Scientist: How does a small helical protein grip a surface where charged side chains lie among aromatic rings and small nonpolar patches? That is the problem posed by this site on the regulatory protein RecX from Marinilabiliales.

The target sequence is: MNPILNYKDALNKAAALCSKSEKCSGDIRKKLLDWGLSPEDANKAIAWLQEEKFLDDERFAGFFARDKFRFNGWGRIKIRYTLRQKDVASSIIDKAVAAIDENDYRRFLKELIQAKAGKTKAESTYEKKAKLVRYAQGRGFEPELIFNAVDDVLAGEE

The starting minibinder, 89 residues long, is: MAEKAIESLKKIASKLGLLSPENIKTIENLMKMVKKIKGMSLKKKEKIIEAKIKEFDKEGEKAEKKDEKLALFKYLAVQFLFKILVLLQ

Co-folded model of the target and the binder:
């Protein structure tokens, strides 16, 4: 159950949240609405927070993409989808995802699949491949990269 | 465009040797679905596509031991359905 706040209290609370860690405008907008602000007042508060540098979707998206790839092992598709759900603009998402080094990305995917293959029980090579593909797909990696990486890993086990 | 995503699904499935009569029919049905939902609200489009994702993920899991081509195709199709969800924004 969310408290109902006047404009000034909601703005101050939002600014405090932004000071603790990077936030995107979509998530803060949702909080402002949940605290009882009208859509018009939520827009006004967001504009103020952006002008004062408490919010910056480009700064957020760059940090988010790097963090989710490096520490949570997310592929670019899952990162894009999650940022879209946070109402981050497509041009900002493209820039954030493009900053992930392609060689690091492909190496990470292969290592991820290799580690999973060591823990995967299956009655046939075909079943094992399907399980590994599903695993990498669930982390949001691109299909051609997944299939290539799974084939490479399984060929190395033979 | 959602239609281009389905065309890409077909091209990649062909390259990977995953096209069967059943999987070709599924692609045709997905193209019909994308065209049919074109005039719907954004929220309704998303709900229909999310439901299809869940359906295909379950079908792929059931096929893992019995039909490799079907299982791999369903997982591939899920990825293209996610691409469509991104495009709807």
């Amino acid at each position: 159950m969310n408290p109902i706040l006047n404009y000034k209290d909601a703005l101050n609370k939002a600014a405090a949240l932004c000071s603790k860690s990077e936030k995107c405008s979509g998530d803060i907008r949702k909080k402002l609405l949940d605290w009882g602000l009208s859509p018009e007042d939520a827009n006004k508060a967001i504009a103020w927070l952006q002008e004062e540098k408490f919010l910056d979707d480009e700064r957020f998206a760059g940090f988010f993409a790097r963090d989710k790839f490096r520490f949570n092992g997310w592929g670019r598709i899952k990162i894009r989808y999650t940022l879209r759900q946070k109402d981050v603009a497509s041009s900002i998402i493209d820039k954030a995802v493009a900053a992930i080094d392609e060689n690091d990305y492909r190496r990470f995917l292969k290592e991820l699949i290799q580690a999973k293959a060591g823990k995967t029980k299956a009655e046939s090579t075909y079943e094992k491949k399907a399980k590994l593909v599903r695993y990498a797909q669930g982390r949001g990696f691109e299909p051609e990269l997944i299939f290539n990486a799974v084939d490479d890993v399984l060929a190395g086990e033979e | 465009m959602a239609e281009k995503a389905i065309e890409s699904l077909k091209k990649i499935a062909s390259k990977l040797g995953l096209l069967s009569p059943e999987n070709i029919k599924t692609i045709e049905n997905l193209m019909k679905m994308v065209k049919k939902i074109k005039g719907m609200s954004l929220k309704k489009k998303e709900k229909i596509i999310e439901a299809k994702i869940k359906e295909f993920d379950k079908e792929g899991e059931k096929a893992e031991k019995k039909d490799e081509k079907l299982a791999l195709f369903k997982y591939l199709a899920v990825q293209f359905l996610f691409k469509i969800l991104v495009l709807l924004q």

Colleague: The structures and the changes in binding are all computed, and none is measured. Each round is compared with the working design, meaning the best variant so far.

Scientist: Take p.Glu61Asn, in the binder's third helix. Glu61 lies against target Arg134 and forms a salt bridge with it. Is complex formation predicted to be favoured or disfavoured?

Colleague: Neither; it looks unaffected, so Glu61 stays. The asparagine cannot be placed reliably, but the result suggests that this salt bridge is dispensable.

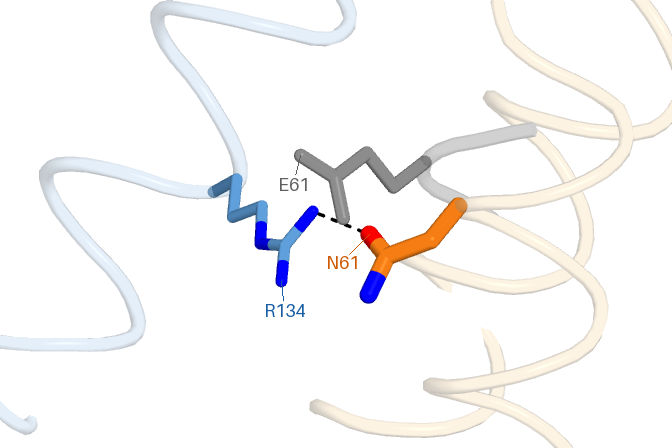
The p.Glu61Asn mutation beside target Arg134, with the old side chain gray, the new one orange and the target blue. The close-ups each come from a single predicted structure, whose polar contacts are dashed; the text follows the consensus of the predictions, so the two can differ.

Scientist: Next, p.Leu18Tyr comes with p.Tyr75Trp. Loop residue Leu18 has no steady target contact, while Tyr75, in the fourth helix, rests on target Ala130 and Arg134. True or false: predicted binding is less tight.

Colleague: True, and both are dropped. Neither new ring has a dependable position. Tryptophan may be too bulky there, but the two effects cannot be separated.

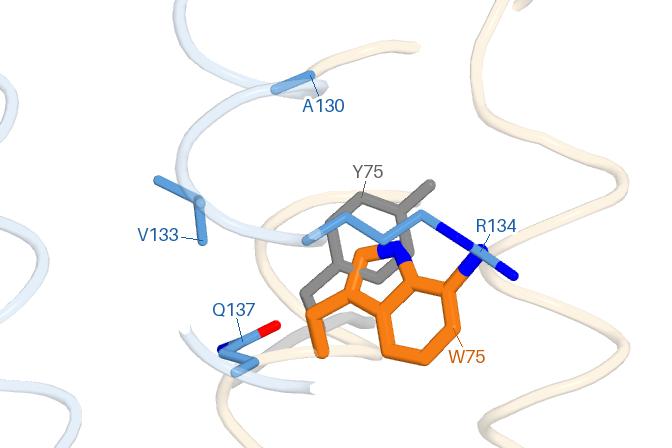
The p.Tyr75Trp mutation with target Ala130, Val133, Arg134 and Gln137.

Scientist: Ile12, in the binder's first helix, touches target Glu144. Is modelled binding better after p.Ile12Tyr, or not?

Colleague: Not better; about unchanged, so Ile12 remains. Tyrosine only grazes target Pro143 and Glu144, so its larger ring probably buries little extra surface.

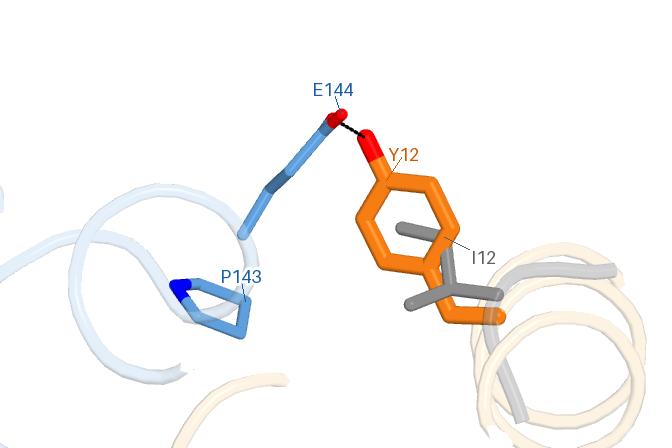
The p.Ile12Tyr mutation near target Pro143 and Glu144.

Scientist: Binder Glu64, in the third helix, sits near another negative charge, target Glu127. Is the p.Glu64Tyr variant predicted to bind more strongly?

Colleague: No, it appears to bind more weakly and is set aside. The tyrosine's placement is uncertain, and the contacts don't explain why removing a likely repulsion costs anything.

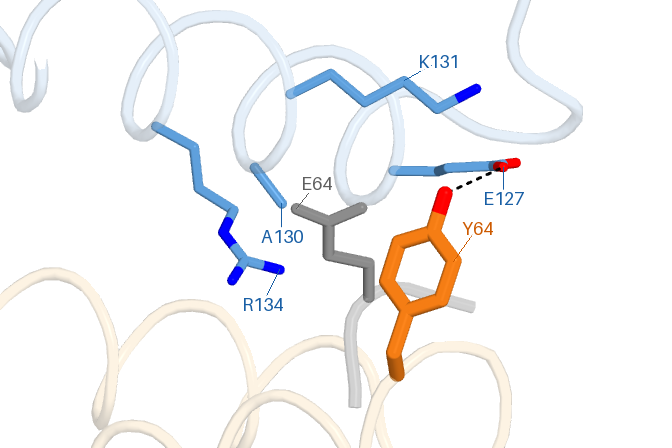
The p.Glu64Tyr mutation with target Glu127, Ala130, Lys131 and Arg134.

Scientist: Glu68, in the binder's fourth helix, leans on target Tyr126. Would p.Glu68Met disrupt binding?

Colleague: No, predicted binding looks undisturbed, though the mutation isn't kept. Methionine has no settled position, so I infer only that the negative charge isn't essential.

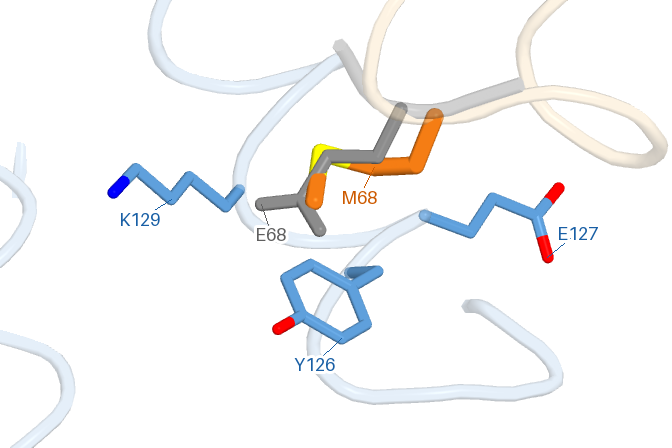
The p.Glu68Met mutation beside target Tyr126, Glu127 and Lys129.

Scientist: With p.Glu61Arg, the salt-bridge partner of target Arg134 reverses its charge. Is complex formation favoured or disfavoured?

Colleague: Neither, in the prediction, and Glu61 stays. Arg61 still lies against Arg134 despite their like charges. Elsewhere the binder gains contacts with target Tyr126 and Phe147 and loses others with Glu127 and Arg84, shifts that may cancel out.

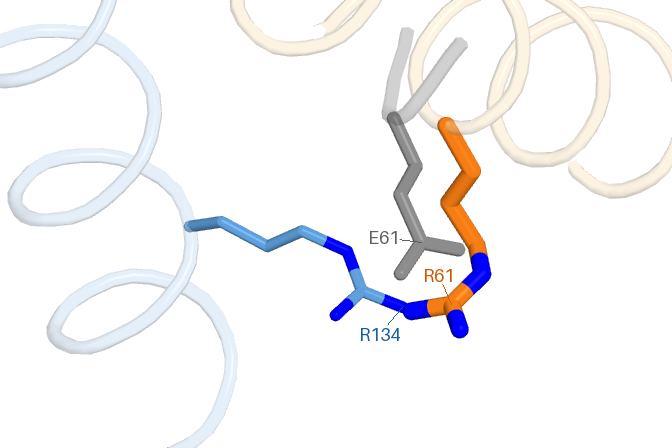
The p.Glu61Arg mutation next to target Arg134.

Scientist: Now p.Tyr75Gln replaces the ring that covers target Ala130 and Arg134. True or false: this variant is expected to bind less tightly than the working design.

Colleague: True, so tyrosine is retained. Where glutamine would sit is unclear. A flat ring can cover both an alanine methyl group and an arginine side chain, which a flexible amide probably does less well.

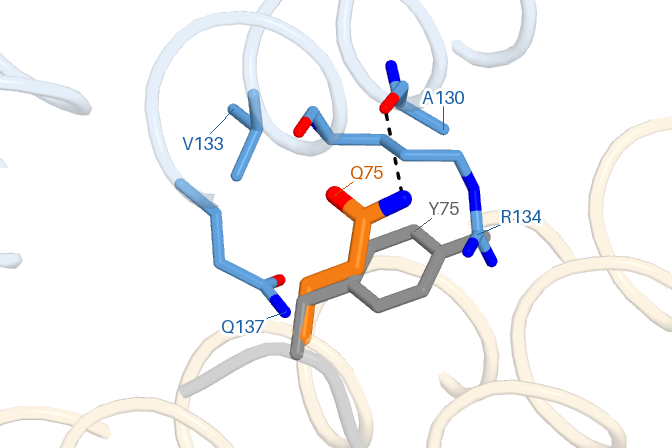
The p.Tyr75Gln mutation among target Ala130, Val133, Arg134 and Gln137.

Scientist: Then p.Glu64Asp shortens the acidic side chain near target Glu127. Is computed binding better, or not?

Colleague: It's worse, and Glu64 stays. Aspartate isn't placed with confidence. Since tyrosine also loses, charge alone seems a poor explanation. Glutamate favours a helix more than either replacement does, which may matter here.

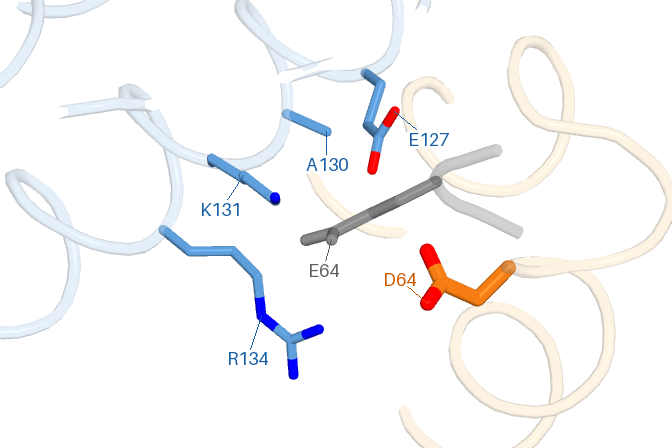
The p.Glu64Asp mutation with target Glu127, Ala130, Lys131 and Arg134.

Scientist: Val86, late in the binder's fourth helix, touches target Tyr81. Is the p.Val86Ala variant predicted to bind more strongly?

Colleague: Yes, it appears to, and it becomes the working design. Alanine still meets Tyr81. Binder Glu46 gains a salt bridge to target Arg84, and binder Leu16 and Leu18 engage target Tyr126, although binder Gln89 leaves Arg84. A smaller, helix-friendly residue may let the whole binder settle more closely.

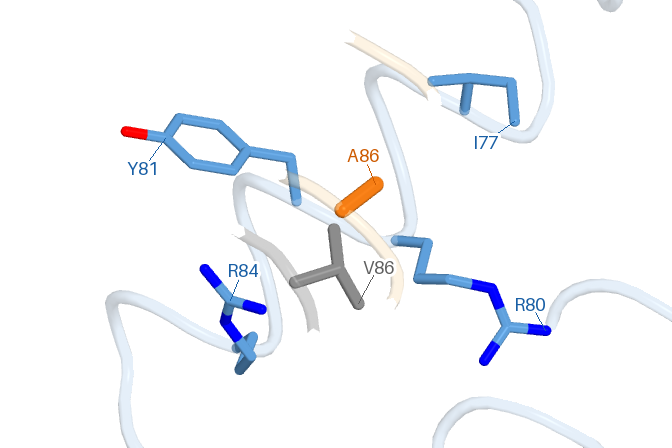
The p.Val86Ala mutation beside target Ile77, Arg80, Tyr81 and Arg84.

Scientist: In that design, binder Glu61 pairs with target Arg134, while binder Tyr75 covers Ala130 and Arg134 and hydrogen-bonds to the latter. Would p.Glu61Arg plus p.Tyr75Arg disrupt binding?

Colleague: Yes, predicted binding suffers, and the pair is dropped. Neither arginine has a reliable pose. Because p.Glu61Arg alone is tolerated in the starting design, I suspect the lost ring, though accumulating positive charge near Arg134 could contribute.

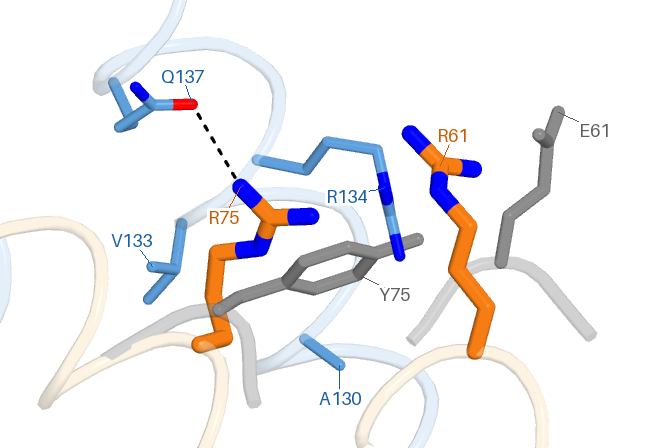
The p.Tyr75Arg and p.Glu61Arg mutations with target Ala130, Val133, Arg134 and Gln137.

Scientist: Consider p.Phe80Val with p.Leu85Ile, both in the fourth helix. Phe80 touches target Pro143 and Glu144; Leu85 touches target Tyr81 and makes a backbone hydrogen bond to Arg84. Is complex formation favoured or disfavoured?

Colleague: Disfavoured, by the prediction, so neither is kept. Their geometry is uncertain. Both new side chains branch close to the backbone, which could strain the helix, but neither can be blamed individually.

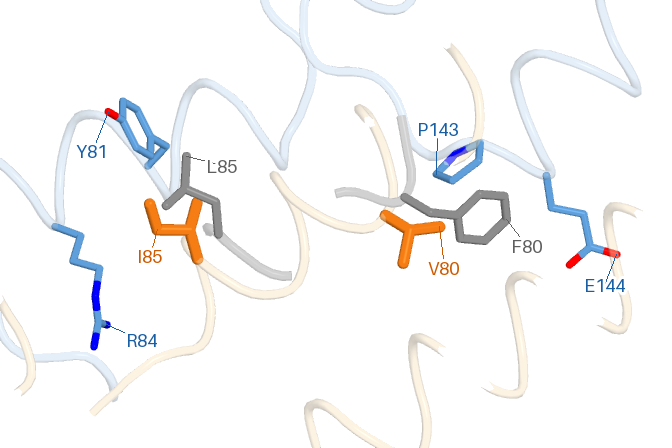
The p.Leu85Ile and p.Phe80Val mutations with target Tyr81, Arg84, Pro143 and Glu144.

Scientist: Glu46, in the binder's third helix, has that salt bridge to target Arg84 and a hydrogen bond to Gln85. True or false: p.Glu46Thr loosens predicted binding.

Colleague: True, and Glu46 remains. Threonine's position is unresolved, but it is uncharged and probably too short to replace those interactions.

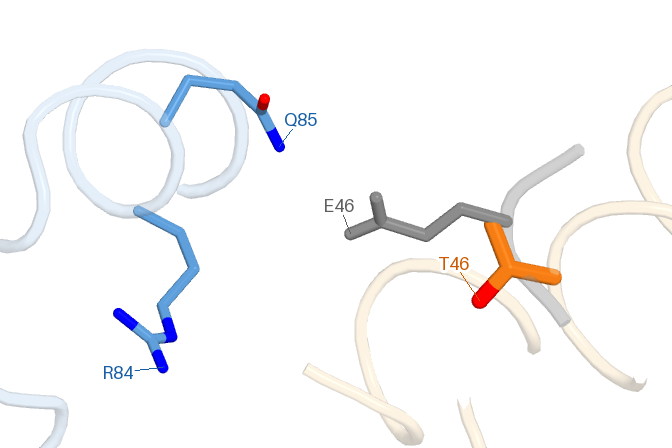
The p.Glu46Thr mutation near target Arg84 and Gln85.

Scientist: Now p.Glu61Gln comes with p.Glu68Pro. Glu61 pairs with target Arg134, and Glu68 lies against target Tyr126 and the like-charged Glu127. Is modelled binding better, or not?

Colleague: Far better, and both join the working design. Gln61 touches Arg134 without the salt bridge, and Pro68 touches Tyr126 and Glu127 without the repulsion. Proline can also suit the start of a helix. That may outweigh losing binder Lys65's salt bridge to Glu127 and binder Tyr75's hydrogen bond. Still, methionine also removes the charge at position 68 without a gain, and no variant isolates either mutation.

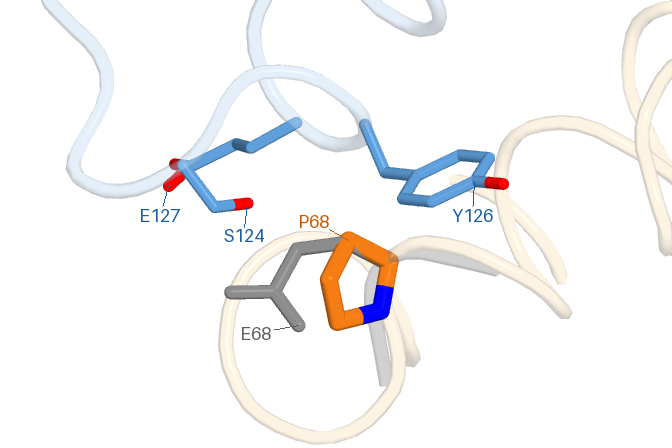
The p.Glu68Pro mutation beside target Ser124, Tyr126 and Glu127.

Scientist: Binder Ala86 rests on target Tyr81, and the binder's terminal Gln89 just brushes target Ser90. Is the variant with p.Ala86Tyr and p.Gln89Thr predicted to bind more strongly?

Colleague: No, it appears to bind far more weakly and is discarded. Tyr86 lies against target Arg80 and hydrogen-bonds to it, and Thr89 meets target Arg84, but binder Glu46 loses its salt bridge. Bulk at position 86 may undo the closer fit, though threonine could share responsibility.

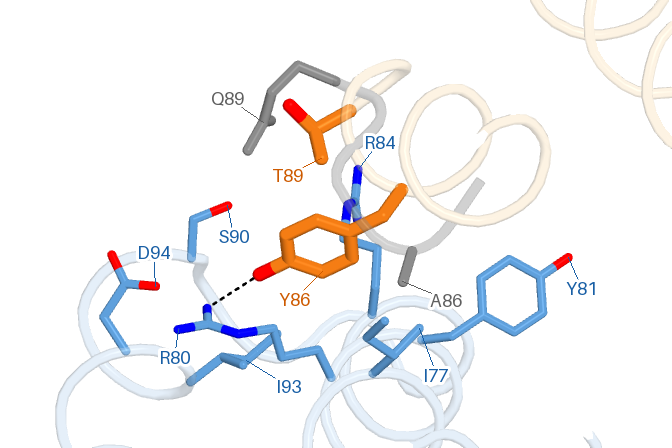
The p.Ala86Tyr and p.Gln89Thr mutations with target residues including Arg80, Tyr81, Arg84 and Ser90.

Scientist: Gln79, in the binder's fourth helix, touches target Val133, Gln137, Pro143 and Ile146, and hydrogen-bonds to Val133's backbone. Would p.Gln79Ala disrupt binding?

Colleague: No, it enhances predicted binding and is carried forward. Alanine keeps the Gln137 and Pro143 contacts, while binder Lys15, Leu76 and Lys83 now reach target Phe147, Val133 and Ile77, respectively. Trimming one side chain plausibly lets others fit better.

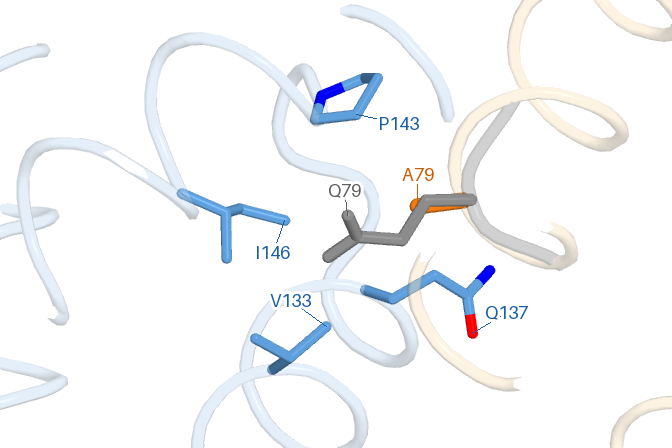
The p.Gln79Ala mutation among target Val133, Gln137, Pro143 and Ile146.

Scientist: So Lys15, in the binder's first helix, now leans on target Phe147. Is complex formation favoured or disfavoured by p.Lys15Val?

Colleague: Neither; the computed result is about the same, and lysine stays. Valine also touches Phe147, suggesting that either side chain's hydrocarbon portion will serve.

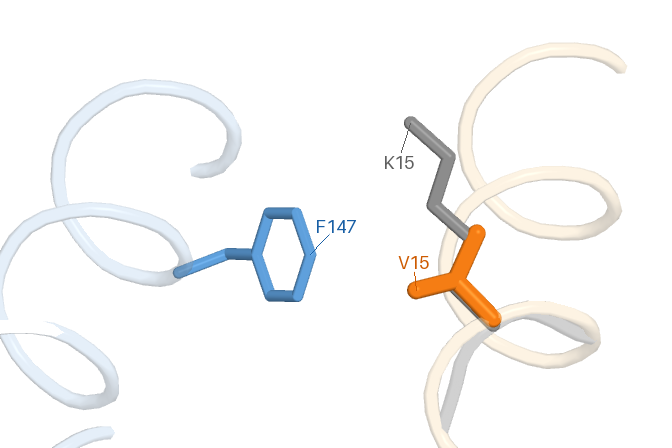
The p.Lys15Val mutation next to target Phe147.

Scientist: With p.Phe80Ser, the binder loses the ring lying on target Pro143 and Glu144. True or false: it is expected to bind less tightly.

Colleague: False; predicted binding is roughly equal, and Phe80 stays. Serine only skims Pro143, but binder Ser8 gains a hydrogen bond to Glu144 and binder Ile12 reaches Pro143. These neighbours may compensate for the missing ring.

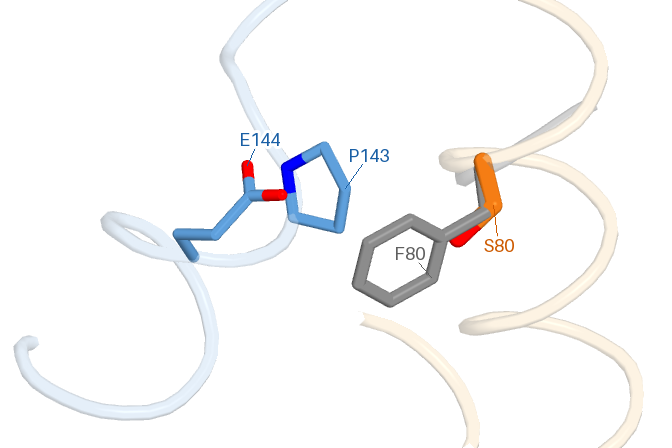
The p.Phe80Ser mutation near target Pro143 and Glu144.

Scientist: Take p.Ala79Gln with p.Phe80Glu. Ala79 meets target Gln137 and Pro143, and Phe80 meets Pro143 and Glu144. Is predicted binding better, or not?

Colleague: It's far worse, so both are dropped. Gln79 keeps alanine's partners, while Glu80 scarcely reaches Pro143. Despite some new contacts elsewhere, binder Ile12 and Lys15 leave target Phe147, and binder Leu16 loses its backbone hydrogen bond to target Tyr126. Restoring glutamine probably reverses the earlier gain, and an acid near Glu144 may add to the cost.

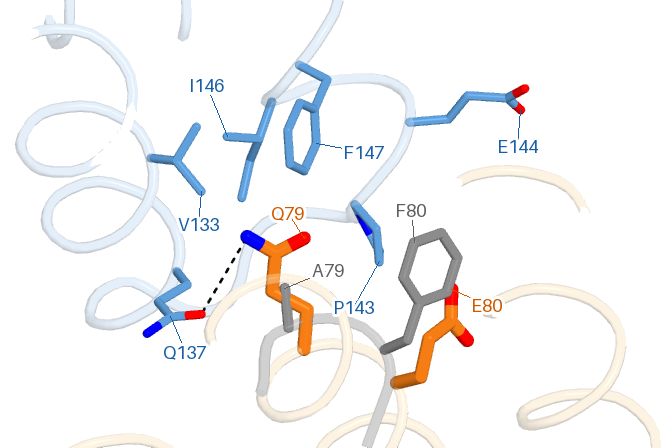
The p.Ala79Gln and p.Phe80Glu mutations with target residues including Gln137, Pro143, Glu144 and Phe147.

Scientist: Which design ranks highest overall?

Colleague: The one carrying p.Glu61Gln, p.Glu68Pro, p.Gln79Ala and p.Val86Ala. It is predicted to bind far better than the start, and its interface is modelled with confidence.

Its sequence is: MAEKAIESLKKIASKLGLLSPENIKTIENLMKMVKKIKGMSLKKKEKIIEAKIKEFDKEGQKAEKKDPKLALFKYLAVAFLFKILALLQ

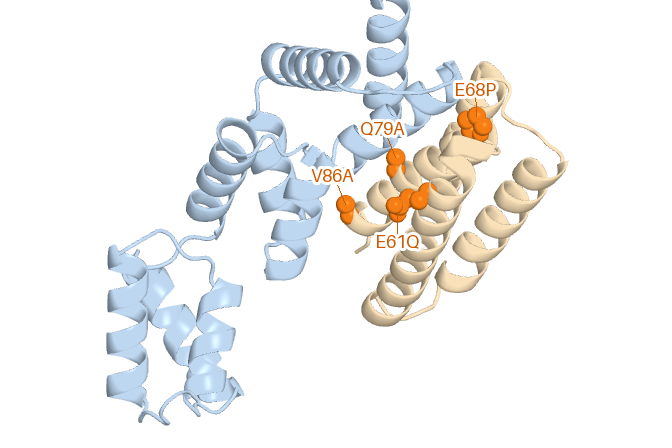
The whole final complex, with the target pale blue, the binder pale orange and the side chains that differ from the start as orange spheres.

Scientist: What does this target want from a binder, then?

Colleague: The predictions favour a closely seated fourth helix with nonpolar and aromatic side chains. Binder Leu72, Tyr75 and Leu76 cover the target patch around Ala130, Val133 and Arg134, while binder Phe82 and Leu85 meet target Tyr81. Alanine suits binder positions 79 and 86, and the first helix adds contact with target Phe147.

Around that core, they favour glutamate at binder position 46, long enough to reach target Arg84, glutamate at 64 despite its acidic neighbour, and Gln61 together with Pro68. Binder positions 12, 15 and 61 tolerate the single mutations tried, and position 80 accepts serine.

They argue against replacing Tyr75 or Glu64, shortening Glu46 or restoring glutamine at 79. On the less direct evidence of paired mutations, they also discourage bulk at 86, an acid at 80, and side chains branched near the backbone at 80 and 85 together.